Scientist: The starting design is an antibody Fv, and its target is an SCP2 domain-containing protein from Actinomycetota.

Target: MAKYLTQEWLDEVVRLGQSFPERAGTSARMQYRITNMPAGVEDCWFYWVVDNGKLLEAKIGQDPDPDFTMVVSYADNRLVQEGSLDPNAAFMQGKMKVTGSMAKLMALMPLTASPDYKAIQEQIREITEY

Starting design: VH: QVQLLQGGAGLLKPSETLSLTCAVYGGSISDYNWSWIRQPPGKGLEWIGEIKPDGSANYNPSLESRISISVDTSKNQVFLRVRFVTAADTAVYFCSGKYGNDNPFSPYHIWGQGTMVTVSS VL: DIVMTQSPLSLPVTPGEPASISCRSSQSLLDSDGASILVWYLQKPGQAPHLLIYLIRLRFSGVPGRFSGSGSGTDFTLKISRVEVEDVGVYYCMQFTLDSATFGQGTKLEIK

Structure prediction before any mutation:
């Protein structure tokens, strides 16, 4: 079990994400900023590095040169994490705000829509403590 | 869930101003971008323009000089005005909405029932 | 302006058979000024259009799994794996940017 939005949790996500199949051209550096954290906690910044479909790295902090930045509230991101809010619905509703490269975001769509990704999201839920 | 109810008439003479309303229920008008889309009888869909929550608007360049889209937040209503109408403006006019706040991925997914507008010859 | 061209314009099908609708843009949707997004709508007779697919391939809430979207650049496809009688109507592709939107001409799907 790993606490949500900690480096320990991100390390587990990377370990599980190494099982993704290789997908040529599916590469991006994705910055997240989680707003409205509980109990007056500062915004949580973390980033992901995907290289040809493989999740190489995930770290608490700010990437100096992300391809795009995704801003989402703690409450909404937790609903997505828990599987009660469809991430596509969250995009459509404006709950996930994106700045930066649209081309890079769209290059990730085959990965994020895949059965492999959904299966790994389920495993991540099982190891996540809130 | 957000619902749209359209109002306004219907039959106009050439050179008159078309005025249509779109009432928004079940949501706040300031959470969305609002659009007008029209469909001449037996023809395809044509985008007219869009207004954002901050009041800025973009219009179809072929219609731009004649179009005004506005909102009244106190009445929760969206308006379309088309000046100097001709028979070519005869169409069903739809209002439509998408989530606002600069989300480039949000598609139009909220639609009014349509209002038939006929411009006599 | 980006021109969206659909084919075929008329598509008679037998229930239970697949259908495929093509949409082509006059310039790349990924390389246009600002973000451009491709969506698909169905307009049933006497109704407003309703959203089927957005971001090229994502199904809107409540859309049956038999609908799928694909494509990139200038060429996009909507597929129905097994057509049902309720799928009758006119299908439109649409692109939009921050400043404008353009529809294809429509494809009328009808039962033979």

How does it sit?

Colleague: All structures and binding outcomes here are computed predictions, not measurements. Numbering is sequential along each chain rather than by an antibody scheme.

The heavy-chain CDR-H3 gathers around a target helix bearing Phe91, Met92 and Gln93, packing against side chains and hydrogen bonding to backbone. Light-chain CDR-L2 and the neighbouring framework cover target Asn88, Met92, Met106, Met109 and Pro110, while CDR-L1 reaches target Met102. Much of this surface is nonpolar.

Scientist: The first trial pairs light-chain Asp33 to Asn with Leu58 to Ile. What happens?

Colleague: The prediction is essentially unchanged, so the starting design remains the incumbent. Light-chain Asn33 grazes target Met102, where Asp had no lasting contact. Light-chain Ile58 keeps target Met109 but lets go of Asn88, and light-chain Tyr54 loses its hydrogen bond to that residue's backbone.

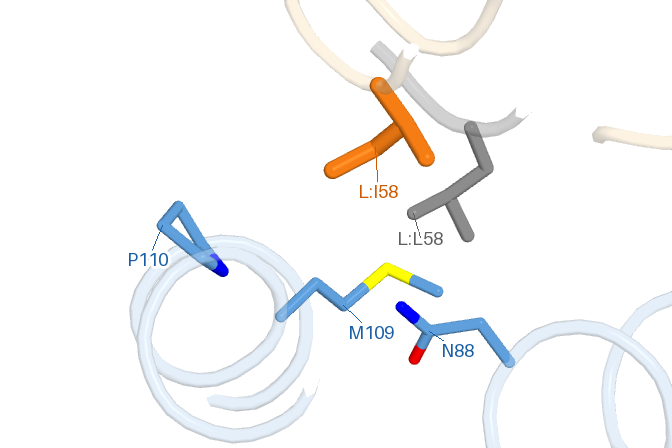
Light-chain Leu58 to Ile, with the old side chain gray, the new one orange, and target Asn88, Met109 and Pro110 blue. Dashes in these pictures mark polar contacts in a single prediction; the text counts only contacts that most of the models share.

Scientist: What about light-chain Ala35 to Trp with Ser36 to Ile?

Colleague: That is a predicted loss. Light-chain Ala35 rests against target Met102, while Ser36 has no stable partner. The mutant cannot be placed reliably, so crowding by the larger side chains is only a guess.

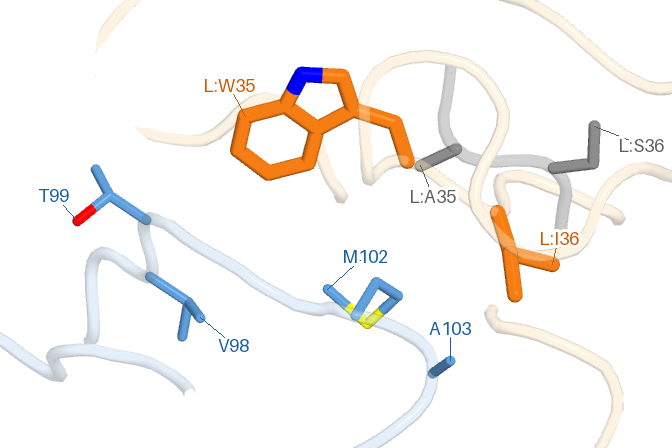
Light-chain Ala35 to Trp and Ser36 to Ile, with target Val98, Thr99, Met102 and Ala103.

Scientist: And light-chain Tyr54 to Phe with Arg57 to Met?

Colleague: A large predicted gain makes this the incumbent. Light-chain Phe54 still lies against target Asn88 and Met92. The tyrosine's hydrogen bond disappears, but the backbone of light-chain Arg59 now bonds to target Asn88, although its positive charge comes close to target Lys118. Light-chain Met57 keeps target Met109 and releases Pro110. Removing a hydroxyl and a charge plausibly suits this greasy patch, though the trial cannot divide the credit.

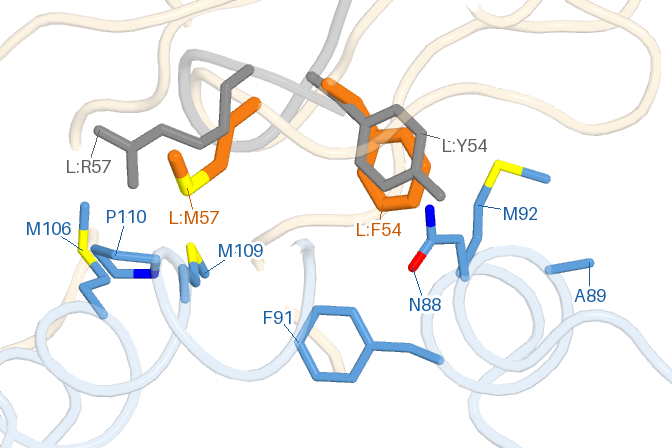
Light-chain Tyr54 to Phe and Arg57 to Met, with target Asn88, Met92, Met109 and Pro110.

Scientist: How does heavy-chain Asn101 to His with Phe105 to Asn compare?

Colleague: It brings a large predicted loss. In the incumbent, heavy-chain Asn101 hydrogen bonds to the backbone of target Met92 and Gln93; His finds no lasting contact. Heavy-chain Phe105 leans on target Phe91 and Met102, whereas Asn only brushes Met102. Either the missing bonds or the missing ring could be responsible.

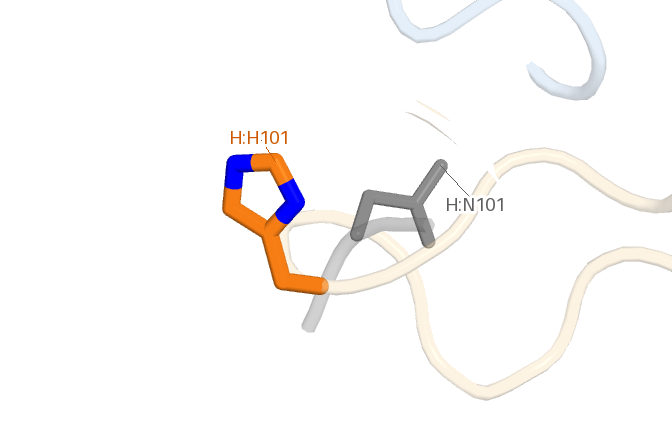
Heavy-chain Asn101 to His, with the old binder overlaid on the new pose and no target residue near enough to draw.

Scientist: What does light-chain Leu58 to Tyr do?

Colleague: The predicted loss is large. The leucine nestles against target Asn88 and Phe91, and with tyrosine no dependable arrangement emerges. I infer that a long, rigid ring with a polar tip fits this spot poorly.

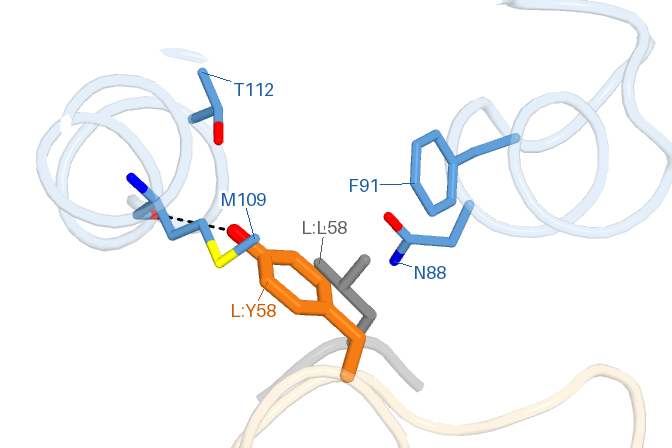
Light-chain Leu58 to Tyr, with target Asn88, Phe91, Met109 and Thr112.

Scientist: And heavy-chain His109 to Asn?

Colleague: Also a large predicted loss. Both side chains touch target Met92, so the local contact doesn't explain it. Elsewhere, heavy-chain Tyr99 picks up target Gly94 and light-chain Leu51 picks up target Met92, but heavy-chain Asn101 loses its bonds to the target backbone. The histidine may help hold CDR-H3 where those bonds can form.

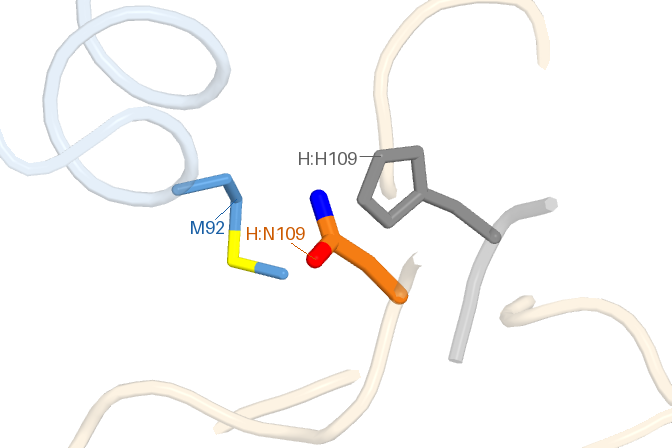
Heavy-chain His109 to Asn, with target Met92.

Scientist: What comes of heavy-chain Pro107 to Leu?

Colleague: That mutation gives a large predicted loss. The proline sits against target Met92, while the leucine variant's placement is uncertain. Proline restricts backbone rotation, so it may shape the loop as well as supply nonpolar surface.

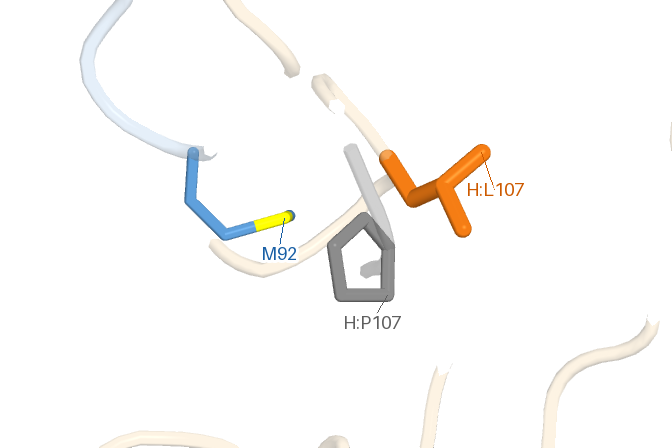
Heavy-chain Pro107 to Leu, with target Met92.

Scientist: How about heavy-chain Phe105 to Val with light-chain Arg59 to Phe?

Colleague: The incumbent stays, as the pair shows a large predicted loss. It removes the ring that meets target Phe91 and Met102, and replaces the residue whose backbone bonds to target Asn88. Any relief of repulsion from target Lys118 seems insufficient, but without a trustworthy pose the new contacts are unknown.

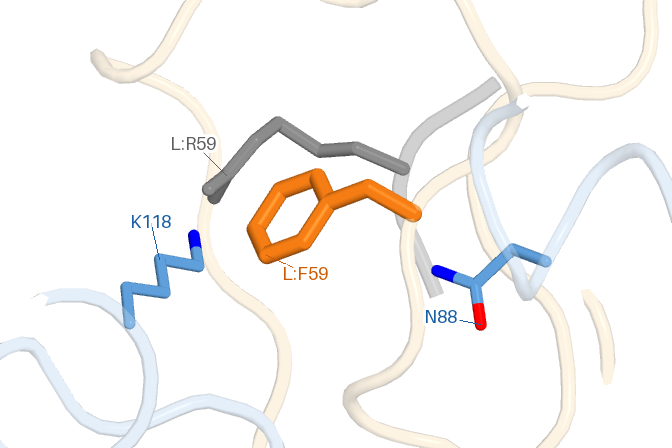
Light-chain Arg59 to Phe, with target Asn88 and Lys118.

Scientist: What does light-chain Asp33 to Asn do alone?

Colleague: It yields a predicted gain and is carried forward. Asp only skims target Met102; Asn packs against it, and their backbones form a hydrogen bond. A neutral amide is cheaper to bury than a carboxylate, which may let the loop settle closer. In the first trial, light-chain Ile58 may have masked this benefit, though the background also differed.

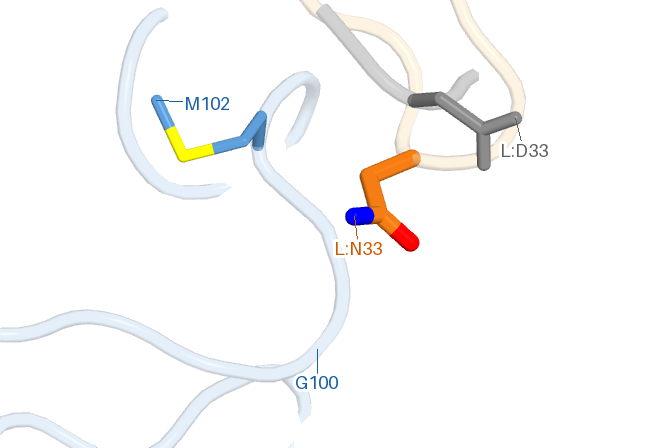
Light-chain Asp33 to Asn, with target Gly100 and Met102.

Scientist: And light-chain Leu58 to Tyr with Ser61 to Asn?

Colleague: Together they produce a large predicted loss. The incumbent's leucine contacts target Asn88, Phe91 and Met109, and its serine lightly touches target Asp86 and Ala89. The mutant has no reliable placement. Tyrosine is the likelier cause, given its earlier result alone.

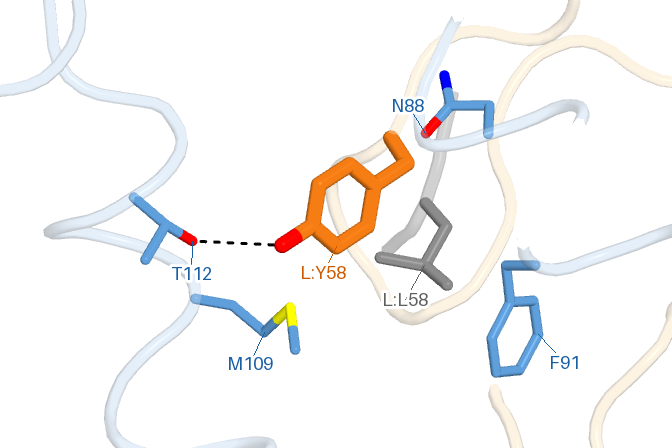
Light-chain Leu58 to Tyr, shown with target Asn88, Phe91, Met109 and Thr112.

Scientist: What about heavy-chain Tyr99 to Arg with Asn103 to Ala?

Colleague: A large loss is predicted. The tyrosine covers target Met92 and Gln93, whereas arginine shifts to Gln93 and Gly94. The asparagine hydrogen bonds to the backbone of target Phe91, which alanine's methyl cannot do. Heavy-chain Asn101 also loses its bond to target Gln93, and nearby packing rearranges. Both mutations may loosen the hold on the helix.

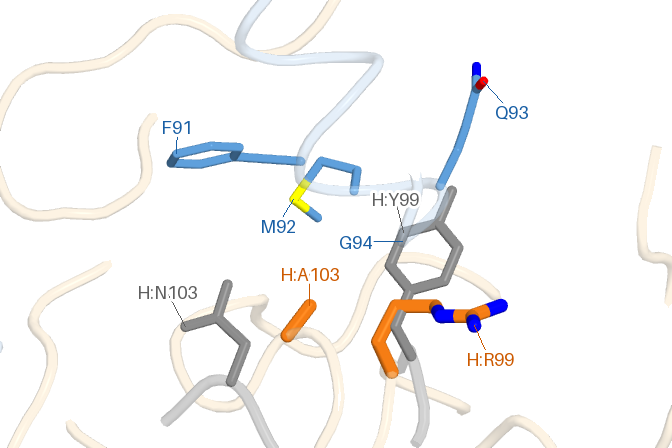
Heavy-chain Tyr99 to Arg and Asn103 to Ala, with the old binder overlaid on the new pose beside target Phe91, Met92, Gln93 and Gly94.

Scientist: How does light-chain Phe54 to Tyr fare?

Colleague: The reversal is a large predicted loss. Tyrosine keeps target Met92 but loses Asn88, and light-chain Arg59 no longer bonds there. Heavy-chain His109 leaves target Met92, and light-chain Leu58 leaves target Phe91. Only a hydroxyl is added, so this isolates the value of phenylalanine in the incumbent and suggests that the polar tip disturbs neighbouring contacts.

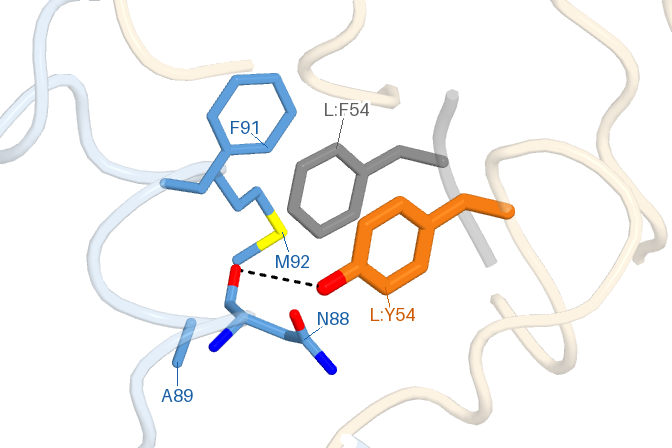
Light-chain Phe54 to Tyr, with target Asn88, Ala89, Phe91 and Met92.

Scientist: And light-chain Phe54 to Asp?

Colleague: Here too the predicted loss is large. Aspartate retains only target Met92, while heavy-chain His109 loses that residue and heavy-chain Asn101 loses its bond to target Gln93. A short, charged group probably cannot replace the ring's broad nonpolar face.

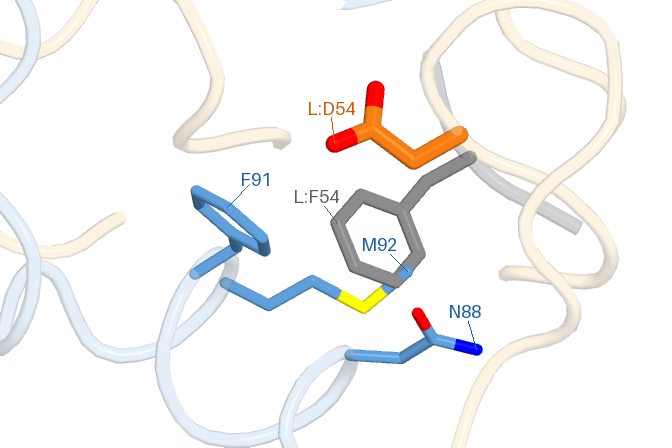
Light-chain Phe54 to Asp, with target Asn88, Phe91 and Met92.

Scientist: What happens with heavy-chain Phe105 to Tyr and light-chain Ile56 to Val?

Colleague: They give a predicted gain, and both enter the incumbent. Tyrosine preserves the packing against target Phe91 and Met102, while valine gives up isoleucine's contact with target Met106. Heavy-chain Asn103 now also packs against target Phe91, and light-chain Asn33 adds a backbone hydrogen bond with target Ala103. The loops may seat more snugly, but neither mutation can be credited alone.

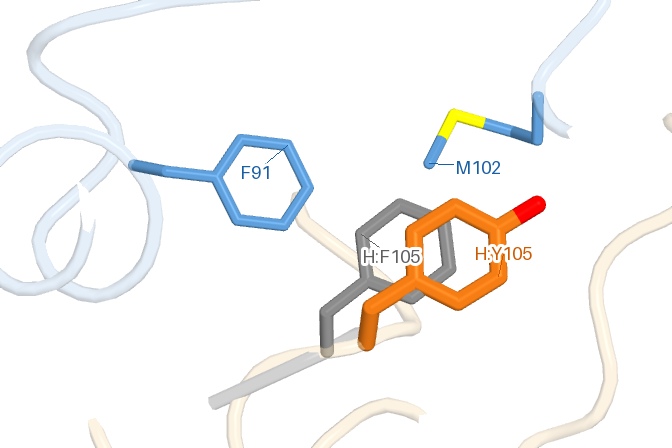
Heavy-chain Phe105 to Tyr, with target Phe91 and Met102.

Scientist: And light-chain Phe54 to Thr?

Colleague: That trial shows a large predicted loss. Phenylalanine now spans target Asn88, Phe91 and Met92; threonine reaches only Met92. Heavy-chain Asn101 loses its bonds to the target backbone, and heavy-chain His109 loses its packing. With the Tyr and Asp results, this suggests that the site favors a large side chain without polar groups.

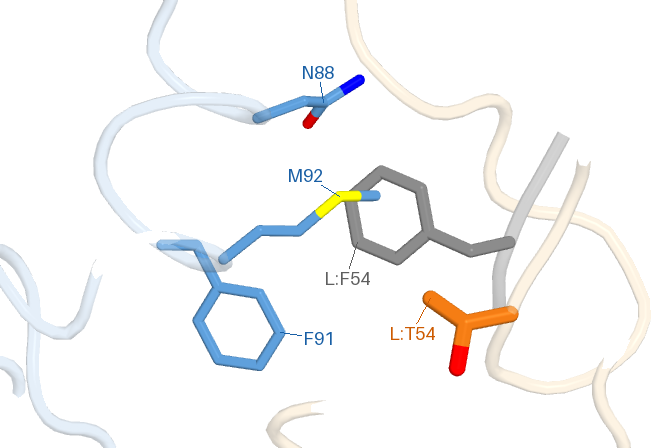
Light-chain Phe54 to Thr, with target Asn88, Phe91 and Met92.

Scientist: Which design comes out best overall?

Colleague: The one carrying heavy-chain Phe105 to Tyr and light-chain Asp33 to Asn, Tyr54 to Phe, Ile56 to Val and Arg57 to Met. It shows a large predicted gain over the start, with a confidently modelled interface.

Final design: VH: QVQLLQGGAGLLKPSETLSLTCAVYGGSISDYNWSWIRQPPGKGLEWIGEIKPDGSANYNPSLESRISISVDTSKNQVFLRVRFVTAADTAVYFCSGKYGNDNPYSPYHIWGQGTMVTVSS VL: DIVMTQSPLSLPVTPGEPASISCRSSQSLLDSNGASILVWYLQKPGQAPHLLIFLVMLRFSGVPGRFSGSGSGTDFTLKISRVEVEDVGVYYCMQFTLDSATFGQGTKLEIK

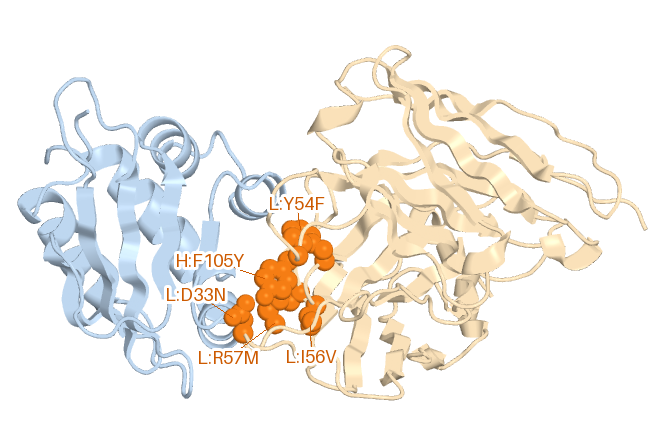
The final complex, with the target pale blue, the binder pale orange and side chains that differ from the start as orange spheres.

Scientist: So what does this target want from a binder?

Colleague: The predictions favor nonpolar cover for target Phe91 and the surrounding methionines, with neutral groups bonding to exposed backbone. On the light chain, that means Phe54 against the helix, aliphatic Leu58 beside it, and uncharged Asn33 at target Met102. Light-chain Met57 fits the pattern, though it is never tested alone.

On the heavy chain, they favor keeping Pro107 and His109 against target Met92. Paired mutations suggest, less firmly, aromatic rings at heavy-chain positions 99 and 105, and asparagines at 101 and 103 to bond with the target backbone.

They argue against polar or charged side chains at light-chain 54, tyrosine at light-chain 58, enlarging light-chain 35 and 36 together, and probably small side chains at heavy-chain 105.